# Refining a nanobody against a Bacillaceae carrier domain

The starting design is a nanobody (VHH) modelled against a carrier domain-containing protein from Bacillaceae. All structures and binding effects described here come from computation, not experiment.

Target: MDYRNIEDIVKGMWLEAFKKNEISTQEDFFDLGGHSLMAAQLVTKMRETFKVNISLLTFFDNSSIESLAERIYQLRAEIENVDSNEIKK

Starting nanobody: DVQLVESGGGLVHPGGSLRLSCAASGRTSSIKAYGWFRQAPGKDREFVAAIIWSDGSTYYADSVQGRFTISRDNDKNSVYLQMNSLKPEDTAVYYCAAKKGSLWVRDEDRYFYWGRGTQVTVSS

The two are predicted to dock like this:
């Protein structure tokens, strides 16, 4: 699964959770009005969707769509035993 | 929730040096990269330099490579731009910017937080 697909899926989850038509990939989850229960629900959904064991702490440390997608991509690459360095320009 | 304040701009002769500072405040813990951009009168804003906060990796526009150095101070939550061998074509307003992601650090559209800018003028 490439980075762009992960980013698009994460964005879709956030758009649904916040009931918005657009969110910048740079906007902070908590500045958007996110709260702990919403974060926990999203973490559960992401664990199931991406088959990765991300923690709530990981979510707090990577609280934008881009940063969270990058972390998920790295974790997926580790599971698939592939090089994750190719996503940076 | 993130505020960026630039300082250190001014007037300098060609060949001179200036050091710009950018102080970040607010909810800065999830910022993954900082950048410097500049806009000369009548021109589009352009990328100058960026730093990845986690590992200190740096990136530069070709026009400033070898003359400018971006650096950071974790304790002061600050980013710096050391500008050496300044040329008249470096004259611009310099903006500090920050993003909560570490990809596409050259792309201004990926930066969500911006300072108001500081003027740098390089003239005889």
């Amino acid at each position: 699964m490439d980075y762009r697909n992960i980013e698009d899926i994460v964005k879709g989850m956030w758009l649904e959770a916040f009931k918005k038509n657009e969110i910048s990939t740079q906007e902070d989850f908590f500045d958007l009005g996110g709260h702990s229960l919403m974060a926990a629900q999203l973490v559960t959904k992401m664990r199931e969707t991406f088959k990765v064991n991300i923690s709530l702490l990981t979510f707090f440390d990577n609280s934008s769509i881009e940063s969270l997608a990058e972390r998920i991509y790295q974790l997926r690459a580790e599971i698939e035993n592939v090089d994750s360095n190719e996503i940076k320009k | 929730d993130v505020q960026l304040v630039e300082s250190g701009g001014g007037l300098v002769h060609p060949g001179g040096s200036l050091r710009l500072s950018c102080a970040a405040s607010g909810r800065t813990s999830s910022i993954k990269a900082y950048g410097w951009f500049r806009q000369a009168p009548g021109k589009d804003r352009e990328f100058v330099a960026a730093i990845i906060w986690s590992d200190g990796s740096t990136y530069y526009a070709d026009s400033v490579q070898g003359r400018f150095t971006i650096s950071r101070d974790n304790d002061k939550n600050s980013v710096y731009l050391q500008m050496n061998s300044l040329k008249p074509e470096d004259t611009a307003v310099y903006y500090c910017a920050a993003k909560k992601g570490s990809l596409w650090v050259r792309d201004e559209d990926r930066y969500f937080y911006w300072g108001r800018g500081t003027q740098v003028t390089v003239s005889s």

Numbering runs sequentially along each chain, rather than by an antibody scheme.

The nanobody sits on a largely acidic surface. In CDR1, R27 pairs with target D28 and D31, while K32 hydrogen-bonds to target D61 and N62. CDR3 supplies more salt bridges: K99 to target E66, K100 to target D28, and R110 to target E7 and E66. Its L103 and W104 rest against target Y3.

Each round mutates the baseline, the best design so far. Mutations always refer to the nanobody.

## Round 1: S30P, L103N, Y113R

S30 in CDR1 and Y113 in CDR3 only graze the target, whereas L103 nestles among target Y3, E66, E70 and I87. The combination is predicted to be strongly deleterious, and no reliable pose emerges. Making the leucine polar may cost hydrophobic contact, though the proline or arginine could also be responsible.

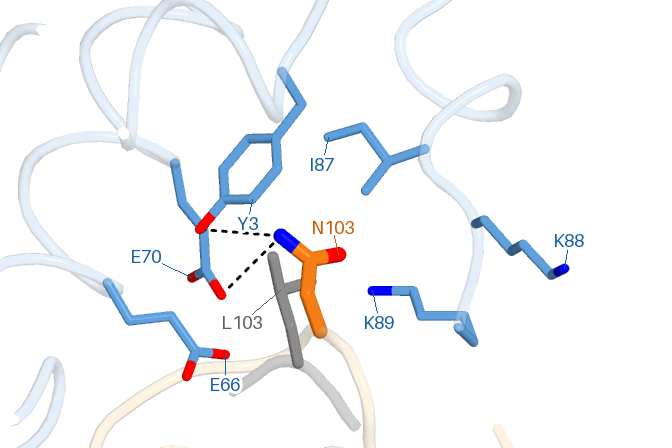
L103N near target Y3, E66, E70 and I87, with the old side chain gray, the new one orange and target residues blue. In every panel, a dashed line is a polar contact in that particular model; the text counts only contacts that most of the models share.

## Round 2: S30N, W104F, F112Y

S30 lies loosely beside target D61 and S63, W104 leans on target Y3 and R4, and F112 in CDR3 covers target S24, Q26 and E27. This variant is predicted to bind more tightly and becomes the baseline.

N30 hydrogen-bonds to target S63 and the F60 backbone, and lies against D61. F104 keeps the tryptophan's partners, while Y112 adds a hydrogen bond to target E27. The added polar contacts plausibly help, but their contributions cannot be separated.

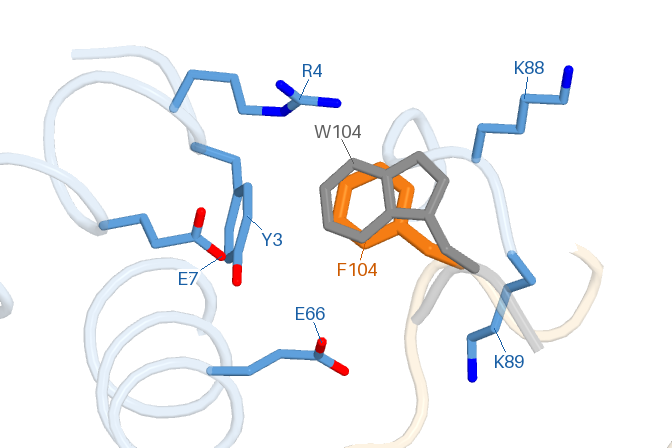
W104F beside target Y3 and R4.

## Round 3: G101H, R110Q, Y112S

G101 in CDR3 skims target S64, E66 and S67, R110 bridges target E7 and E66, and Y112 bonds to target E27. Predicted binding is much weaker, with no dependable placement. Glutamine cannot form salt bridges, and histidine may crowd the space that glycine occupied.

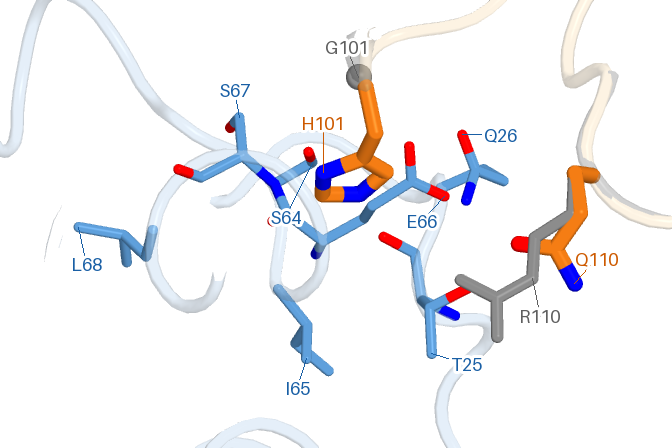
R110Q and G101H laid onto the baseline pose, near target Q26, S64, E66 and S67.

## Round 4: R27G, K100R, F104Q

R27 pairs with target D31, K100 pairs with target D28, and F104 contacts target Y3 and R4. Together these mutations are predicted to be strongly deleterious.

R100 forms a salt bridge to target D31, but G27 has no lasting contact, Q104 leaves target Y3, and N30 loses its bond to target F60. The missing aromatic ring is one plausible cause.

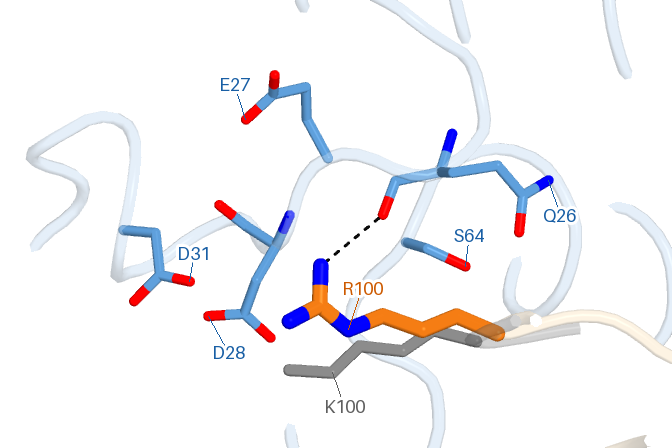
K100R among target Q26, D28, D31 and S64.

## Round 5: Y59R, S102G, V105A

Y59 in CDR2 rests on target K89, which V105 in CDR3 merely brushes, and S102 hydrogen-bonds to target E66 and E70. The variant is predicted to bind more weakly.

The pose shifts: R59 pairs with target E86, and G102 holds target E70 through its backbone alone. N30 pulls away from target F60 and D61, which may outweigh the new contacts.

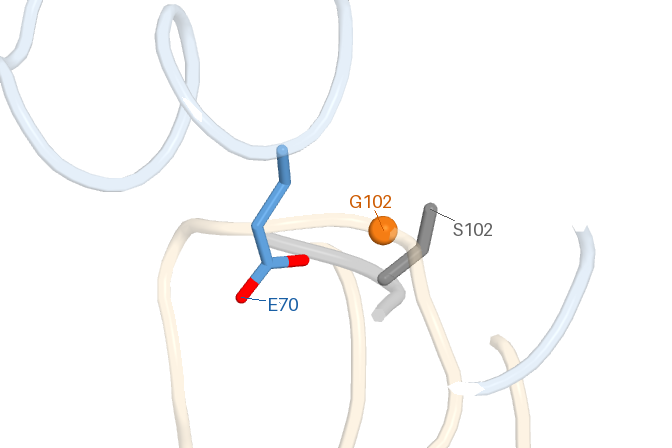
S102G near target E70, with the old binder laid onto the new pose.

## Round 6: G101T, S102T, Y113D

G101 and S102 run alongside target E66, and Y113 just reaches target D31. A large loss of binding is predicted.

T101 presses against target E66, S67 and E70, T102 bonds to E70, and D113 makes no consistent contact. The added bulk may displace the loop, since the pose moves and N30 again leaves target F60 and D61.

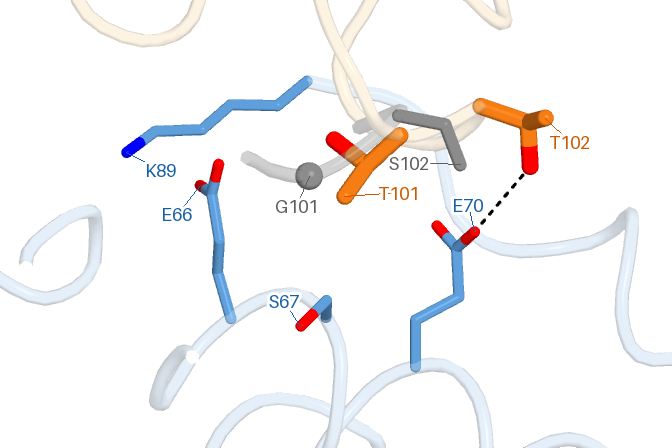
G101T and S102T beside target E66, S67 and E70.

## Round 7: K100E, V105M, R106Q

K100 forms a salt bridge with target D28, while V105 and its CDR3 neighbour R106 graze target K89. The set is predicted to be strongly deleterious.

M105 and Q106 make little or no contact. E100 keeps its backbone bonds but puts a negative charge beside target D28, making repulsion the likeliest explanation.

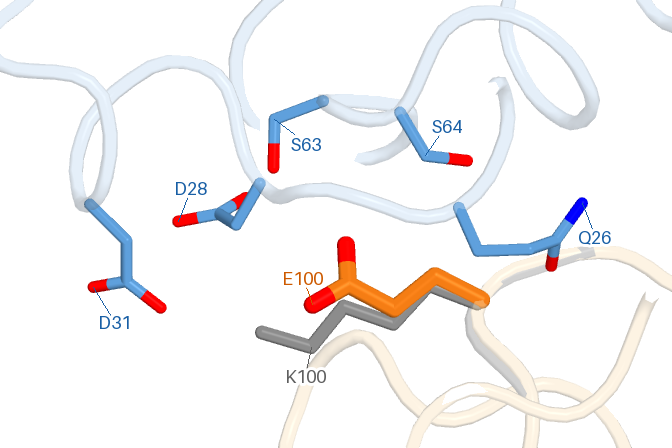
K100E near target D28 and D31.

## Round 8: R110L

R110 pairs with target E7 and E66 and touches Q26, although it also lies near the positive target R4. This single mutation is predicted to weaken binding sharply, leaving no credible pose. Leucine cannot complement either glutamate, which suggests that the salt bridges anchor CDR3.

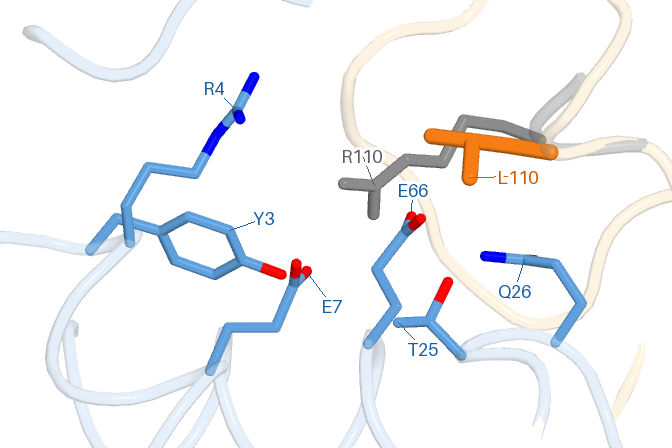
R110L laid onto the baseline pose, near target R4, E7, Q26 and E66.

## Round 9: R27N

R27 in CDR1 forms a salt bridge with target D31. Replacing it with asparagine is predicted to be beneficial, and N27 joins the baseline. It only lightly touches target D28 and D31, so the contacts do not explain the gain. Evidently a modelled salt bridge is not always worth keeping.

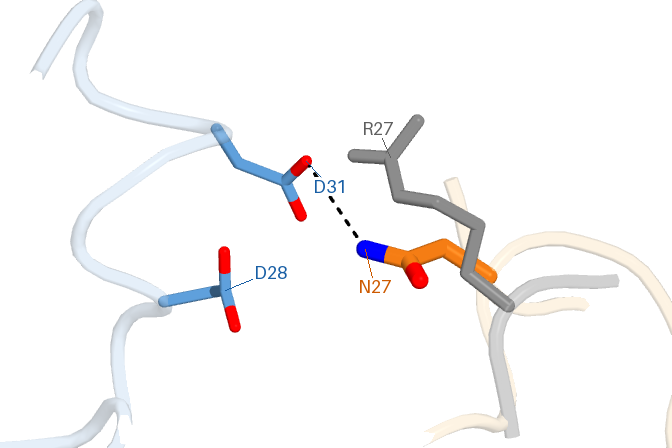
R27N beside target D28 and D31.

## Round 10: Y59W, K100Q, S102W

Y59 contacts target K89, K100 pairs with target D28, and S102 bonds to target E66 and E70. The variant is predicted to bind far more weakly and cannot be placed with confidence. Lost charge at 100 or crowding by either tryptophan could account for this.

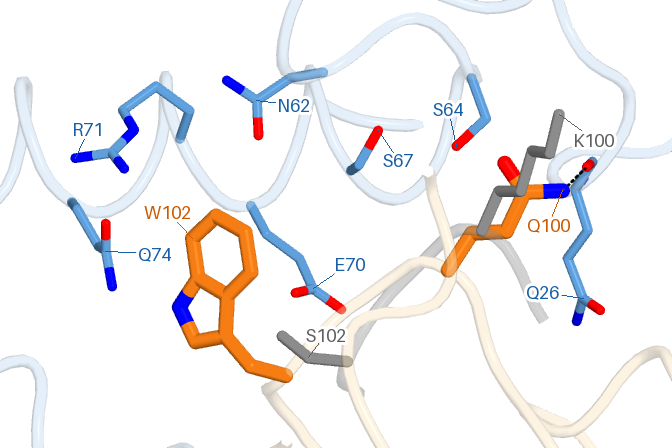
K100Q and S102W with target Q26, S64, S67 and E70.

## Round 11: N30F

N30 bonds to target S63 and the F60 backbone while resting against D61. Phenylalanine here is predicted to be strongly deleterious, and the pose becomes uncertain. Its ring cannot make those hydrogen bonds and is probably too large for this polar site.

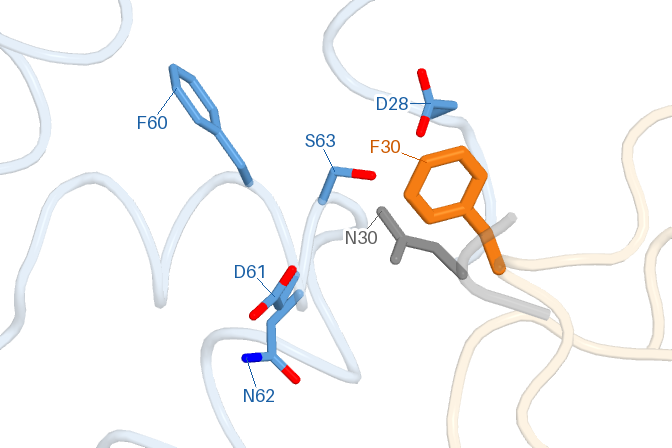
N30F near target F60, D61 and S63.

## Round 12: N30R, L103F, R106E

N30 engages target F60, D61 and S63, L103 sits among target Y3, E70, I87 and K89, and R106 has no regular partner. Predicted binding falls steeply.

F103 reaches target Y73 and K88, and E106 meets target K89. However, R30 keeps only the bond to target F60, and K32 loses its bond to target D61. A looser CDR1 may outweigh the extra CDR3 contact.

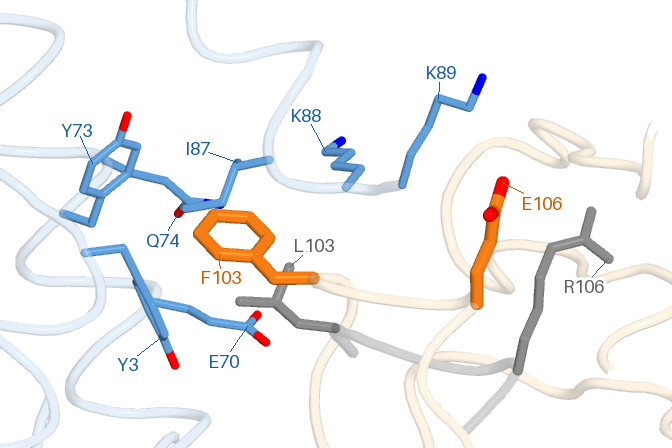
L103F and R106E among target Y3, Y73, I87, K88 and K89.

## Round 13: K100R, F104W, Y112G

K100 pairs with target D28, F104 touches target Y3, and Y112 covers target S24, Q26 and E27. The trio is predicted to be beneficial, and all three carry forward.

R100 pairs with target D31 and bonds to the Q26 backbone, while W104 spans target Y3 and K88. G112 gives up most contact, but R110 and Y113 gain hydrogen bonds to target Q26, perhaps because the loop can settle closer. K100R also appeared in round 4, so its effect may depend on the accompanying mutations.

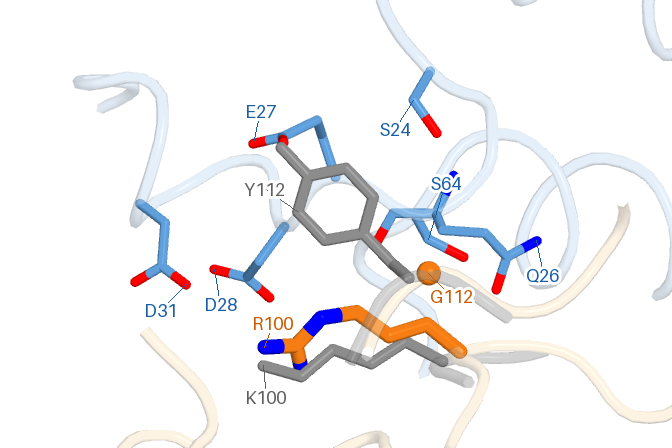
K100R and Y112G around target Q26, E27, D28 and D31.

## Round 14: R100T, W104F, R106E

R100 links target Q26, D28, D31 and S64, W104 contacts target Y3 and K88, and R106 skims target K89. This design is predicted to bind much more weakly.

T100 bonds to target Q26 and S64 but has no salt bridge, F104 retains only target Y3, and E106 finds no partner. CDR1 also loses hydrogen bonds. Removing positive charge near the target's aspartates probably contributes.

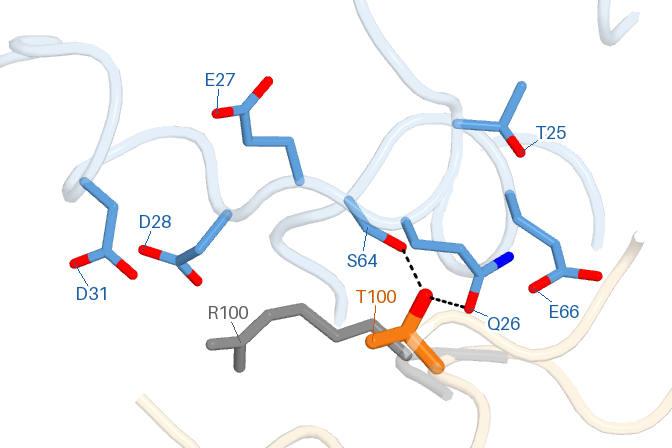
R100T near target Q26, D28, D31 and S64.

## Round 15: R110G

R110 bridges target E7 and E66, and its backbone bonds to target Q26. The change is predicted to be strongly deleterious. Glycine preserves only the backbone bond, again pointing to the charged side chain as the anchor.

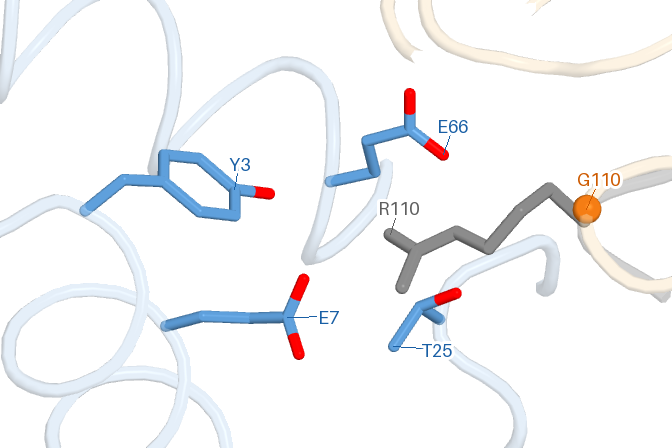
R110G near target E7 and E66.

## Round 16: N27R, R100K, R106K

In this baseline, N27 hydrogen-bonds to target D28 and D31, R100 pairs with D31, and R106 grazes target K89. Much weaker binding is predicted.

R27 now pairs with target D31, K100 returns to target D28 without the bond to Q26's backbone oxygen, and K106 has no stable contact. Together with round 9, this suggests that asparagine suits position 27 better, though the other mutations may share the cost.

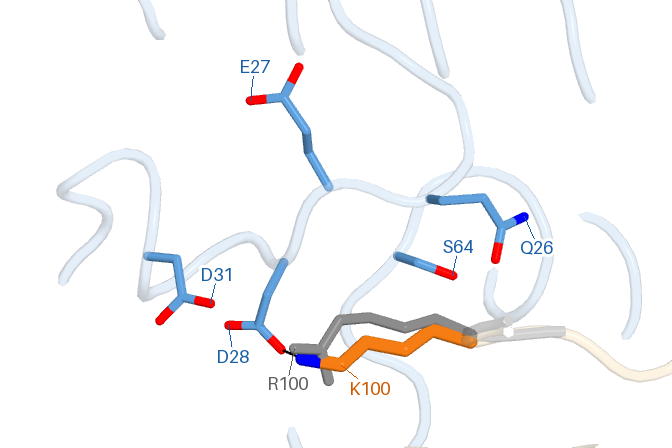
R100K beside target Q26, D28 and D31.

## Round 17: K32H, L103E, R110S

K32 bonds to the target D61 backbone, L103 contacts target Y3, E70 and I87, and R110 bridges target E7 and E66. The mutations are predicted to be strongly deleterious, with no trustworthy pose. Losing R110 could suffice, and E103 would add negative charge near target E66 and E70.

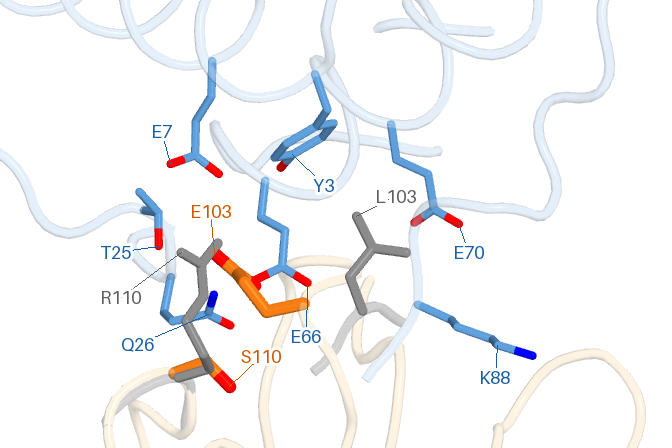
L103E and R110S laid onto the baseline pose, near target Y3, E7, E66 and E70.

## The final design

The best design comes from round 13. It differs from the start by R27N, S30N, K100R and F112G, with W104 restored. It is predicted to bind far more tightly, through a confidently modelled interface.

Final nanobody: DVQLVESGGGLVHPGGSLRLSCAASGNTSNIKAYGWFRQAPGKDREFVAAIIWSDGSTYYADSVQGRFTISRDNDKNSVYLQMNSLKPEDTAVYYCAAKRGSLWVRDEDRYGYWGRGTQVTVSS

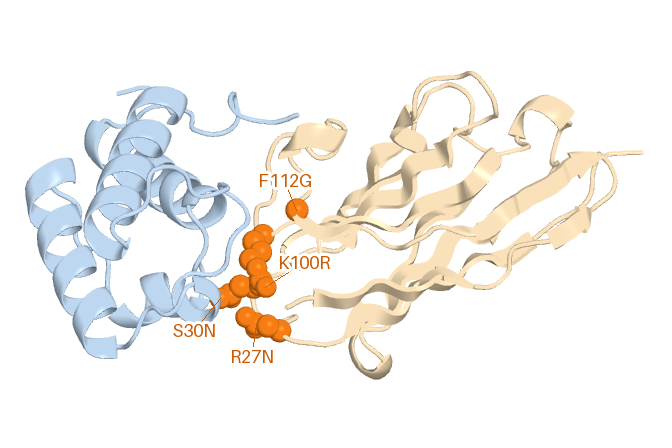
The final complex, with the target pale blue, the nanobody pale orange and side chains that differ from the start as orange spheres.

## What this target wants from a binder

The predictions favor well-placed positive charge in CDR3: arginine at 110 for target E7 and E66, and a basic residue at 100 for target D28 or D31. In CDR1 they favor asparagine at 27 and at 30, the latter bonding to target F60 and S63. The evidence is firmest at 27, 30 and 110, each tested alone.

Combined mutations more tentatively support small residues at 101 and 102, leucine at 103 and an aromatic ring at 104 against target Y3. Position 112 can do without a ring.

The predictions argue against removing the charge at 110 or 100, placing acids near the target's carboxylates, and adding bulk at 30, 101 or 102. New CDR3 contacts appear to be a poor trade when they loosen CDR1's hold on target F60 and D61.